Researcher: The target is Ferrous iron transporter FeoA-like domain-containing protein: MKTLGDVAVGDSSVIVKLHGTGALRRHLMDMGLIKGTAFKVVKVAPLGDPVQITVRGYELSIRKEEAAIVEVE

The starting antibody Fv, numbered sequentially along each chain, is: VH: QVQLQQSGAELVRPGTSVKVSCKASGYTFTDSATQWIKQRPGQGLEWIGVIDQKVGYTDYNANFKGKATLTADKSSSIVYMQLSSLTSDDSAVYFCAREDDDDFIALEYWGQGTTLTVSS VL: DVVMTQTPLSLPVSLGDQASISCSSSQSLLHSDGNTYLHWYLQKPGQSPKLLIYKASNRFSGVPDRFSGSGSGTYFTLKISRVEAEDLGVYFCSQNLQEPETFGGGTKLEIK

Backbone model:
Amino acid sequence: MKTLGDVAVGDSSVIVKLHGTGALRRHLMDMGLIKGTAFKVVKVAPLGDPVQITVRGYELSIRKEEAAIVEVE
Amino acid sequence: QVQLQQSGAELVRPGTSVKVSCKASGYTFTDSATQWIKQRPGQGLEWIGVIDQKVGYTDYNANFKGKATLTADKSSSIVYMQLSSLTSDDSAVYFCAREDDDDFIALEYWGQGTTLTVSS
Amino acid sequence: DVVMTQTPLSLPVSLGDQASISCSSSQSLLHSDGNTYLHWYLQKPGQSPKLLIYKASNRFSGVPDRFSGSGSGTYFTLKISRVEAEDLGVYFCSQNLQEPETFGGGTKLEIK
């Protein structure tokens, strides 16, 4: 099973499912991370946190813990 | 039917550790996160943390960081909670609980509870 | 953390009475999706909690229609139109809008 945290810099994928608690999922959905949405990984900081992506034409920084619960294609 | 079956009551000495199990059946173990709740008499319900074994995710209430450790065994459909450095404040009933896989809104399924007594 | 406050702590009733239990939160439980993440549970003696009402006003499957939830923002009410013996126990409100999930202190519904 592949997560957003497994996507290499420069690569794109599509969100399949959000895991975790309802509270965490709702937070990620507010940020634009919704099932079926395409994204591209732009940059990953040295310790893997944060992960910077583009989604729907805007940039978003995601914590390592958040990236780990986002299942992707 | 969805069921969460917890391990039996524990009587332990202060300063030791204990491991409580929660076995899930009636649904796919890896599709839903397992949450843990502490209940002391007169202190109500306190959320301990969550484990989502499908993605290897854990998170803890700050009050339980360093106290509780959540792990899972996918092959047996069992989630474990280890409590360390036990004190009398850890004496409580502990529940595992899960949100419904389809709804993700509230804790629909609860285990029967495991009573922990920490005494000298 | 979101603080949940329940009143009363104890609610003595006669069977057939109406009962009303209040819950307030230290901040709004309304999410941008339009839902309010406030829930009610009943814990009967010797049992685990069982979900009664989710998202402020929705009865969970199998919950009798004598139970109703209302409220918005930071103030919520659970009402029981005619208390039956099976309704006795401790009622908890909870919020899961934010981690950690937090619970009210409980209201014990008991016979006078």
């Amino acid at each position: 099973m592949k997560t957003l945290g497994d996507v290499a810099v420069g690569d794109s994928s599509v969100i399949v499912k959000l895991h975790g608690t309802g509270a965490l999922r709702r937070h990620l959905m507010d940020m634009g991370l919704i099932k079926g949405t395409a994204f591209k990984v732009v940059k990953v900081a040295p310790l893997g946190d944060p992960v910077q992506i583009t989604v729907r034409g805007y940039e978003l920084s995601i914590r390592k813990e958040e990236a780990a619960i986002v299942e992707v294609e | 039917q969805v069921q969460l079956q917890q391990s039996g009551a524990e009587l332990v000495r202060p300063g030791t550790s204990v491991k409580v199990s929660c076995k899930a059946s009636g649904y796919t173990f890896t599709d839903s996160a397992t949450q843990w709740i502490k209940q002391r008499p007169g202190q109500g319900l306190e959320w301990i943390g969550v484990i989502d074994q499908k993605v290897g995710y854990t998170d803890y209430n700050a009050n339980f960081k360093g106290k509780a450790t959540l792990t899972a065994d996918k092959s047996s459909s069992i989630v474990y909670m280890q409590l360390s450095s036990l004190t009398s404040d850890d004496s409580a009933v502990y529940f595992c609980a899960r949100e419904d896989d389809d709804d993700f809104i509230a804790l629909e399924y609860w285990g029967q509870g495991t009573t922990l007594t920490v005494s000298s | 953390d979101v603080v949940m406050t329940q009143t009363p702590l104890s609610l003595p009733v006669s069977l057939g009475d109406q009962a009303s239990i209040s819950c307030s939160s230290s901040q709004s439980l309304l999410h941008s999706d339009g839902n309010t993440y406030l829930h009610w549970y009943l814990q009967k003696p010797g049992q685990s909690p069982k979900l009664l009402i989710y998202k402020a006003s929705n009865r969970f499957s199998g919950v009798p229609d004598r139970f109703s939830g209302s409220g918005s923002g930071t103030y919520f009410t659970l009402k029981i139109s005619r208390v039956e013996a099976e309704d006795l126990g401790v009622y908890f409100c909870s919020q899961n809008l934010q981690e950690p999930e937090t619970f009210g202190g409980g209201t014990k519904l008991e016979i006078k």

Modeller: Every structure and binding change here is a computed prediction, not an observation.

Researcher: The first variant combines VH D31->N with VL Y37->F, L97->R and E99->Y. VL E99 hydrogen-bonds to target T21 and Y37 lies against target R26, while the other two only graze the target. Which binds more strongly, this or the starting reference?

Modeller: The reference, by prediction. The variant has no reliable pose. Losing the T21 bond may hurt, but the substitutions cannot be separated.

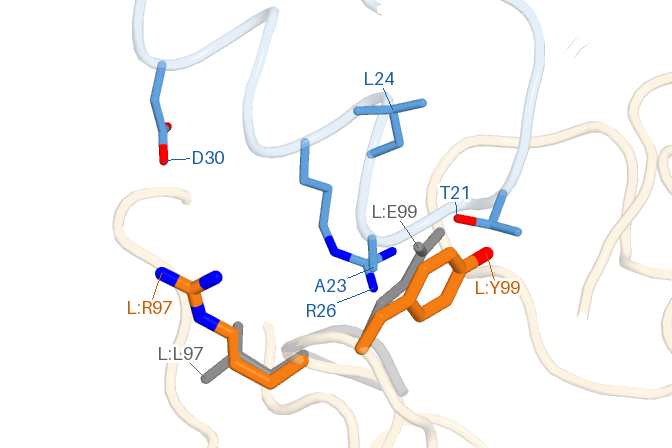
VL E99->Y and L97->R on the reference pose near target T21, A23 and R26, with old side chains gray, new ones orange and target residues blue. Throughout, dashed lines are the polar contacts of just the one model drawn; a bond that most other predictions lack is treated as absent in the text.

Researcher: Are VL T36->I and P100->E beneficial? Neither original residue steadily touches the target.

Modeller: No, they are predicted to be detrimental, and the pose is uncertain. Direct contacts don't explain this; altered loop shape might.

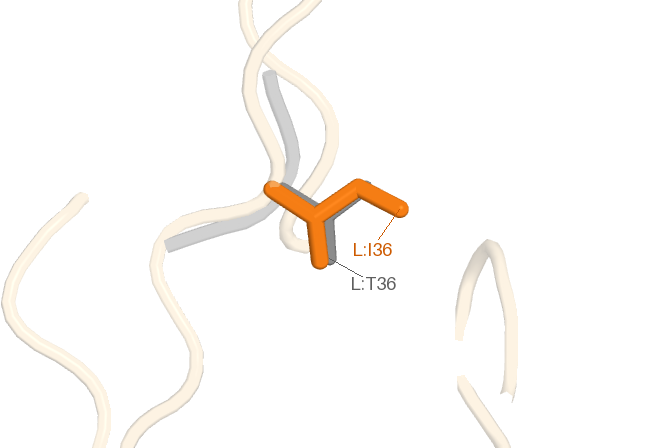
VL T36->I on the reference pose, with no target residue close enough to draw.

Researcher: VH V55 nestles against target M1, H19 and I69, and VL L97 brushes target A23 and R26. Do V55->T and L97->K improve complementarity?

Modeller: No, predicted binding worsens sharply, with no dependable pose. Threonine may be too polar for that largely hydrophobic patch, and lysine may repel R26.

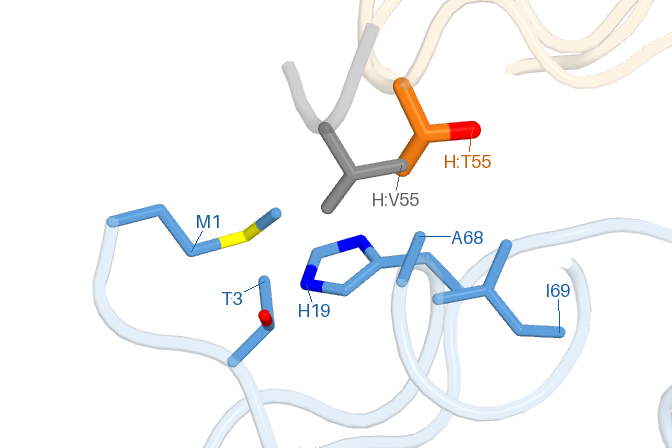
VH V55->T near target M1, H19 and I69.

Researcher: VH E99 bonds to the target's G22 backbone and forms a salt bridge with its R25. VL N96 binds target R26 through its backbone. With VH E99->F and VL N96->Q, is binding kept, gained or lost?

Modeller: Some is likely lost, and the model cannot place the variant confidently. Phenylalanine can make neither of glutamate's polar contacts, a plausible cause.

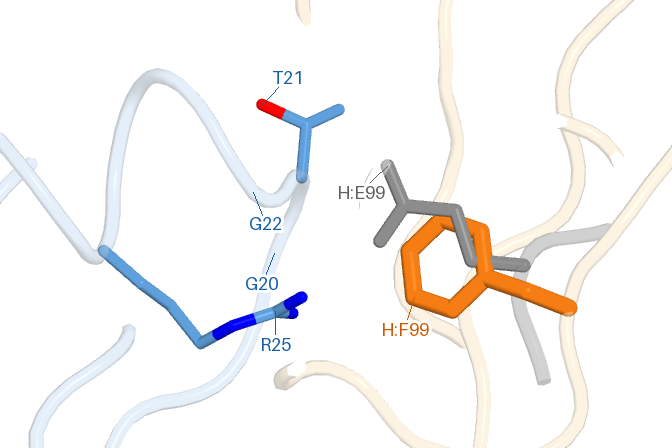
VH E99->F on the reference pose near target G22 and R25.

Researcher: How does VH K54->E with VL H31->D, N96->S and E99->L rank? On the target, K54 touches M1 and H19, H31 touches R26 and bonds to D30, N96 bonds to R26, and E99 to T21.

Modeller: The reference is predicted to bind more strongly. No trustworthy pose emerges, though leucine could not keep the side-chain bond to T21.

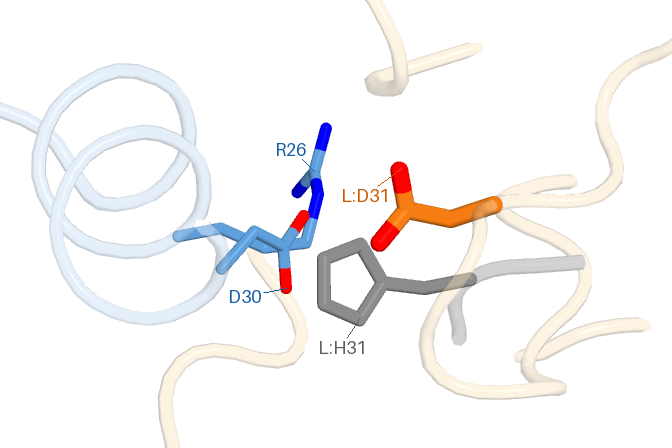
VL H31->D near target R26 and D30.

Researcher: Is VL H31->D beneficial when paired with VL E99->Q? Again, the old residues contact target R26, D30 and T21.

Modeller: Yes, the predicted gain is large, and this becomes the reference. Q99 keeps the T21 bond without a charge. VH F104 gains a backbone bond to R26, while VH E99 loses its R25 salt bridge. VL D31 sits near the like-charged target D30, so the contacts don't readily explain the gain, although nearby R26 may compensate.

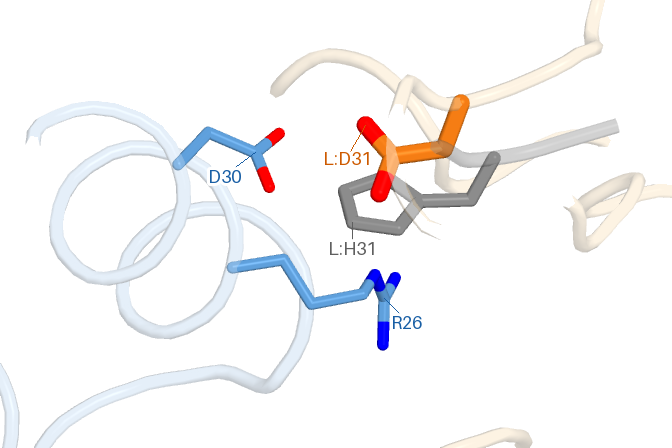
VL H31->D beside target R26 and D30.

Researcher: VH A33 rests on target G20, and VH Y57 covers target G20, L24 and I69. Do A33->P and Y57->F improve the fit?

Modeller: No, modelled binding is much worse, with no credible pose. Proline may distort the backbone, or the tyrosine hydroxyl may matter.

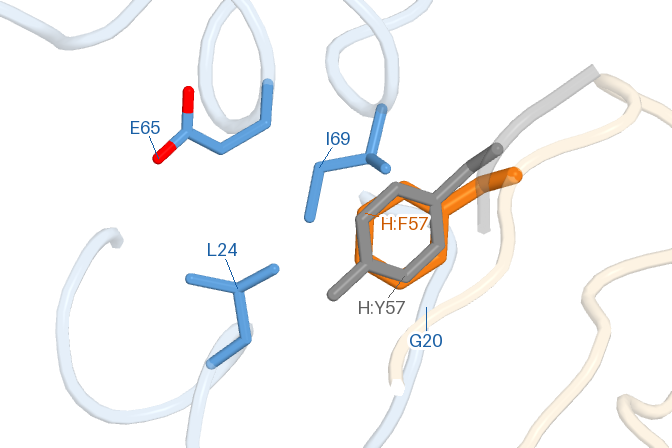
VH Y57->F near target G20, L24 and I69.

Researcher: What should we expect from VL S32->N, D33->N, Y37->K and N96->W? S32 bonds to target D30, D33 skims target R26, Y37 lies against it, and N96 hydrogen-bonds to it.

Modeller: A likely loss of binding, with a shifted pose. N32 bonds to the target's D30 backbone, and N33 reaches its M29, I34 and R56. W96 keeps only the backbone bond to R26, and K37 just grazes target M29. VH gains contacts around target H19 but loses packing through A33, Q35 and V55, so the new bonds apparently don't repay the disruption.

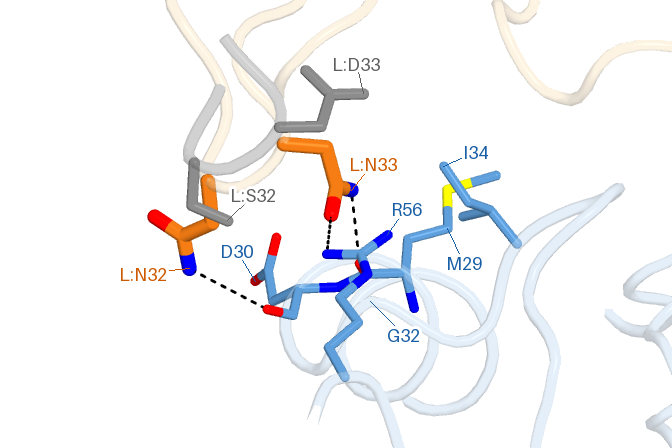
VL D33->N and S32->N near target M29, D30, I34 and R56, with the old binder laid onto the new pose.

Researcher: VH D52 bonds to the target's G20 backbone, while VH F104 leans on target R25 and bonds to R26. Rank D52->P with F104->Y against the reference.

Modeller: The reference appears far stronger, and the variant's pose is unresolved. Proline removes the group that bonds to G20, though the added hydroxyl could also contribute.

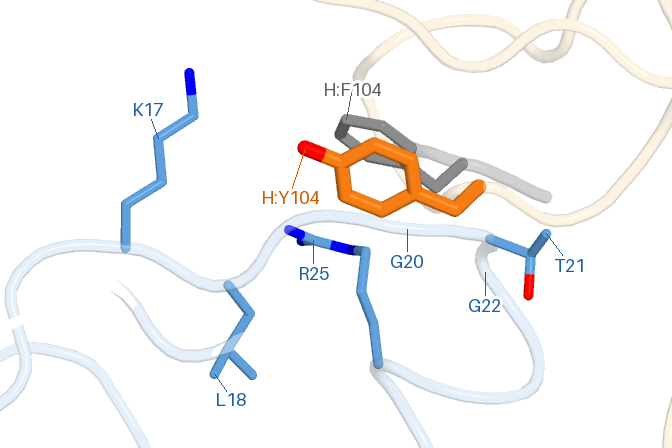
VH F104->Y on the reference pose near target G22 and R25.

Researcher: Are VH Q35->N and D52->E beneficial? Q35 touches target T21, and D52 makes that G20 bond.

Modeller: No, they are predicted to be very detrimental, leaving no reliable pose. Each keeps its chemistry but changes length, which suggests that reach matters here.

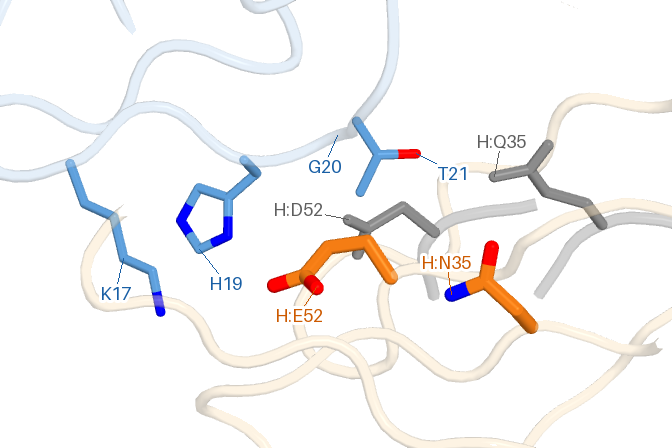
VH D52->E and Q35->N near target H19, G20 and T21.

Researcher: Do VH V50->D, V55->G and I105->V with VL D31->Y improve complementarity? On the target, V50 touches T21, V55 covers M1, H19 and I69, I105 brushes R26, and VL D31 neighbours D30.

Modeller: No, computed binding drops steeply and the pose is uncertain. Aspartate may bury a charge and glycine strips away hydrophobic contact, but no single cause is isolated.

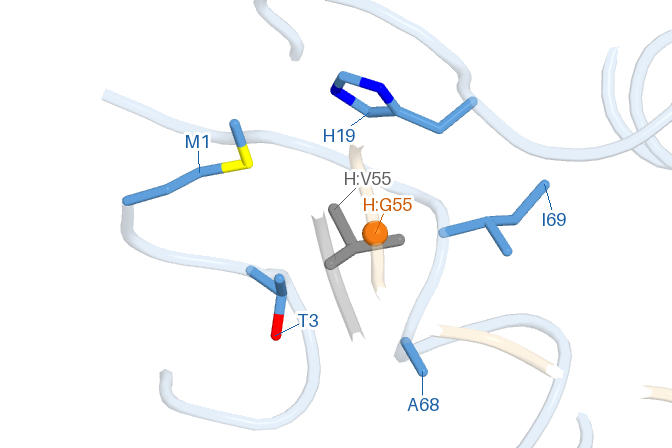
VH V55->G on the reference pose near target M1, H19 and I69.

Researcher: With VH D52->N and VL Y37->K, replacing the partners of target G20 and R26, is binding kept, gained or lost?

Modeller: Much is likely lost, again without a dependable pose. Lysine puts a positive charge beside R26, and asparagine drops aspartate's charge. Every variant changing D52 so far is predicted much weaker, though each carries another substitution.

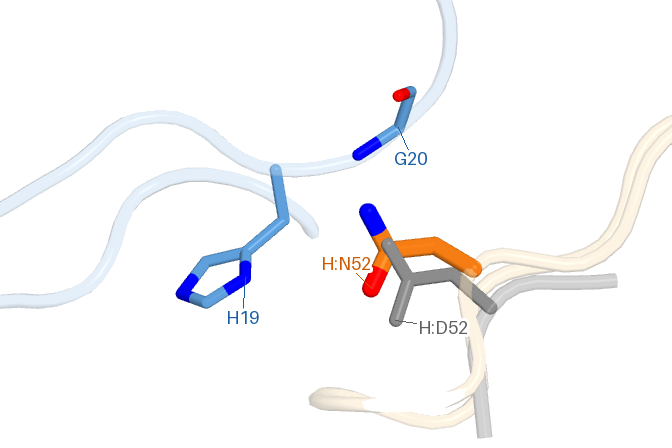
VH D52->N on the reference pose near target H19 and G20.

Researcher: How does VH K54->G with VL F60->A, L97->V and E101->Y compare? K54 touches target H19, L97 grazes target A23, and the others make no lasting contact.

Modeller: The variant appears stronger and becomes the reference. VL Y101 lies against target T21 and A23 and hydrogen-bonds to the G22 and A23 backbone. VH D31 gains a bond to target K17 and VH D52 one to H19, while VL N96 loses one of its R26 bonds. G54 and V97 make only glancing contact, and A60 none. The tyrosine is the likeliest contributor, since small residues leave target backbone accessible, but it isn't tested alone.

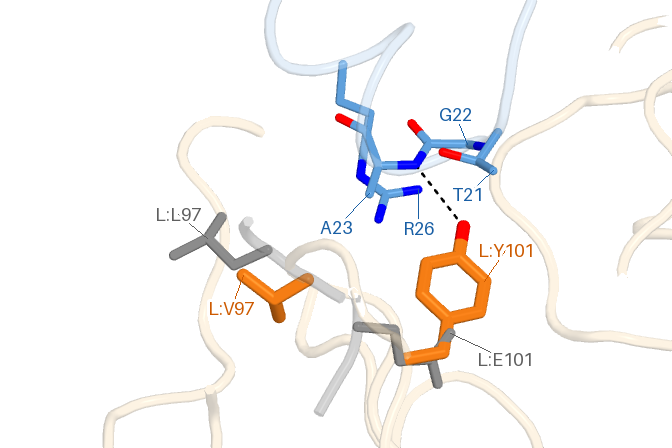
VL E101->Y and L97->V near target T21, G22, A23 and R26.

Researcher: Are VL N96->D and V97->L beneficial? N96 retains its backbone bond to target R26, and V97 brushes target A23 and R26.

Modeller: No, the predicted loss is large. Yet both new residues bond to R26 through their backbones, and VH E99 regains its R25 salt bridge. The contacts don't explain this result.

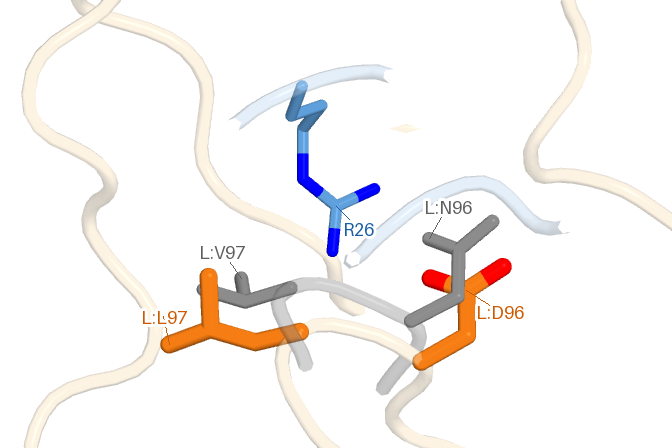
VL N96->D and V97->L beside target R26.

Researcher: VH D103 skims target R26, and VL Y101 engages target T21 through A23. Do D103->G and Y101->P improve the fit?

Modeller: No, predicted binding is much worse. G103 only grazes target R25, and P101 makes no steady contact. VL Q99 also loses T21, and VH A33 loses G20. This suggests the tyrosine anchors the region, though the glycine may share responsibility.

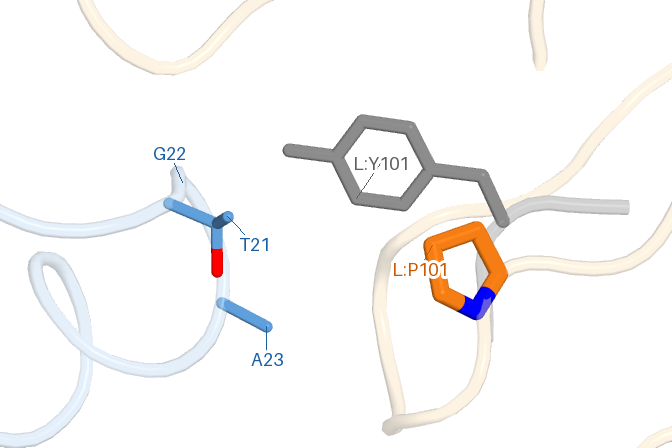
VL Y101->P near target T21, G22 and A23.

Researcher: Is VH Q53->P with VL N96->D expected to keep, gain or lose binding? Q53 has no steady target contact, and N96 has its backbone bond to target R26.

Modeller: It is likely to gain, and becomes the reference. D96 keeps that bond, and VH D100 and D101 gain backbone bonds to target R25, while VH D52 loses some packing against G20. P53 stays off the target but may stiffen its loop. N96->D also appears in a variant predicted much weaker, so its effect seems to depend on the accompanying substitution.

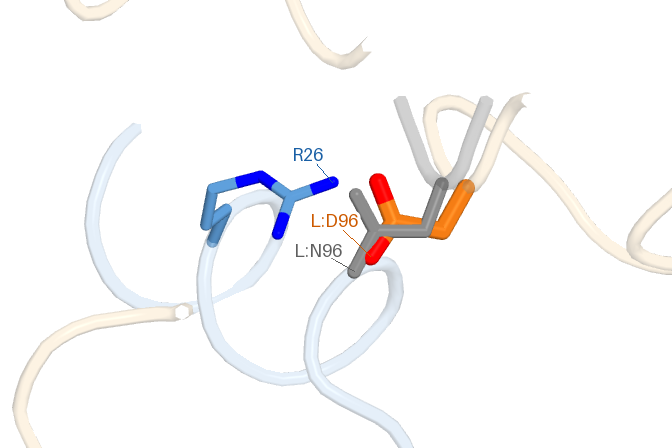
VL N96->D beside target R26.

Researcher: Which design is best overall?

Modeller: That last one, predicted to bind far better than the start, with a confidently modelled interface. It carries VH Q53->P and K54->G, plus VL H31->D, F60->A, N96->D, L97->V, E99->Q and E101->Y.

Its sequence is: VH: QVQLQQSGAELVRPGTSVKVSCKASGYTFTDSATQWIKQRPGQGLEWIGVIDPGVGYTDYNANFKGKATLTADKSSSIVYMQLSSLTSDDSAVYFCAREDDDDFIALEYWGQGTTLTVSS VL: DVVMTQTPLSLPVSLGDQASISCSSSQSLLDSDGNTYLHWYLQKPGQSPKLLIYKASNRASGVPDRFSGSGSGTYFTLKISRVEAEDLGVYFCSQDVQQPYTFGGGTKLEIK

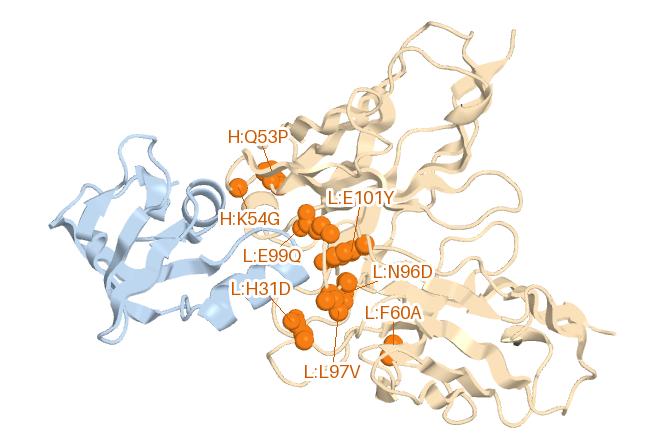
The final complex, with the target pale blue, the binder pale orange and side chains differing from the start as orange spheres.

Researcher: What does this target want from a binder?

Modeller: The predictions favor close polar contacts along target H19 to A23: aspartate at VH 52, glutamate at VH 99, glutamine at VL 99 and tyrosine at VL 101. Small VH A33 and V50 fit against G20 and T21, while VH V55 and Y57 supply hydrophobic cover around target I69 and L24.

On the target's helix, they favor aromatic packing by VH F104 and VL Y37, backbone bonds to R25 and R26, and VL S32 bonding to D30. In the final model, VL D31 forms a salt bridge with R26.

They disfavor positive side chains near R26, smaller or polar replacements for VH V55, changes to VH D52, and losing the hydrogen bonds of VL Q99 or Y101. Because every variant combines substitutions, these preferences remain inferences.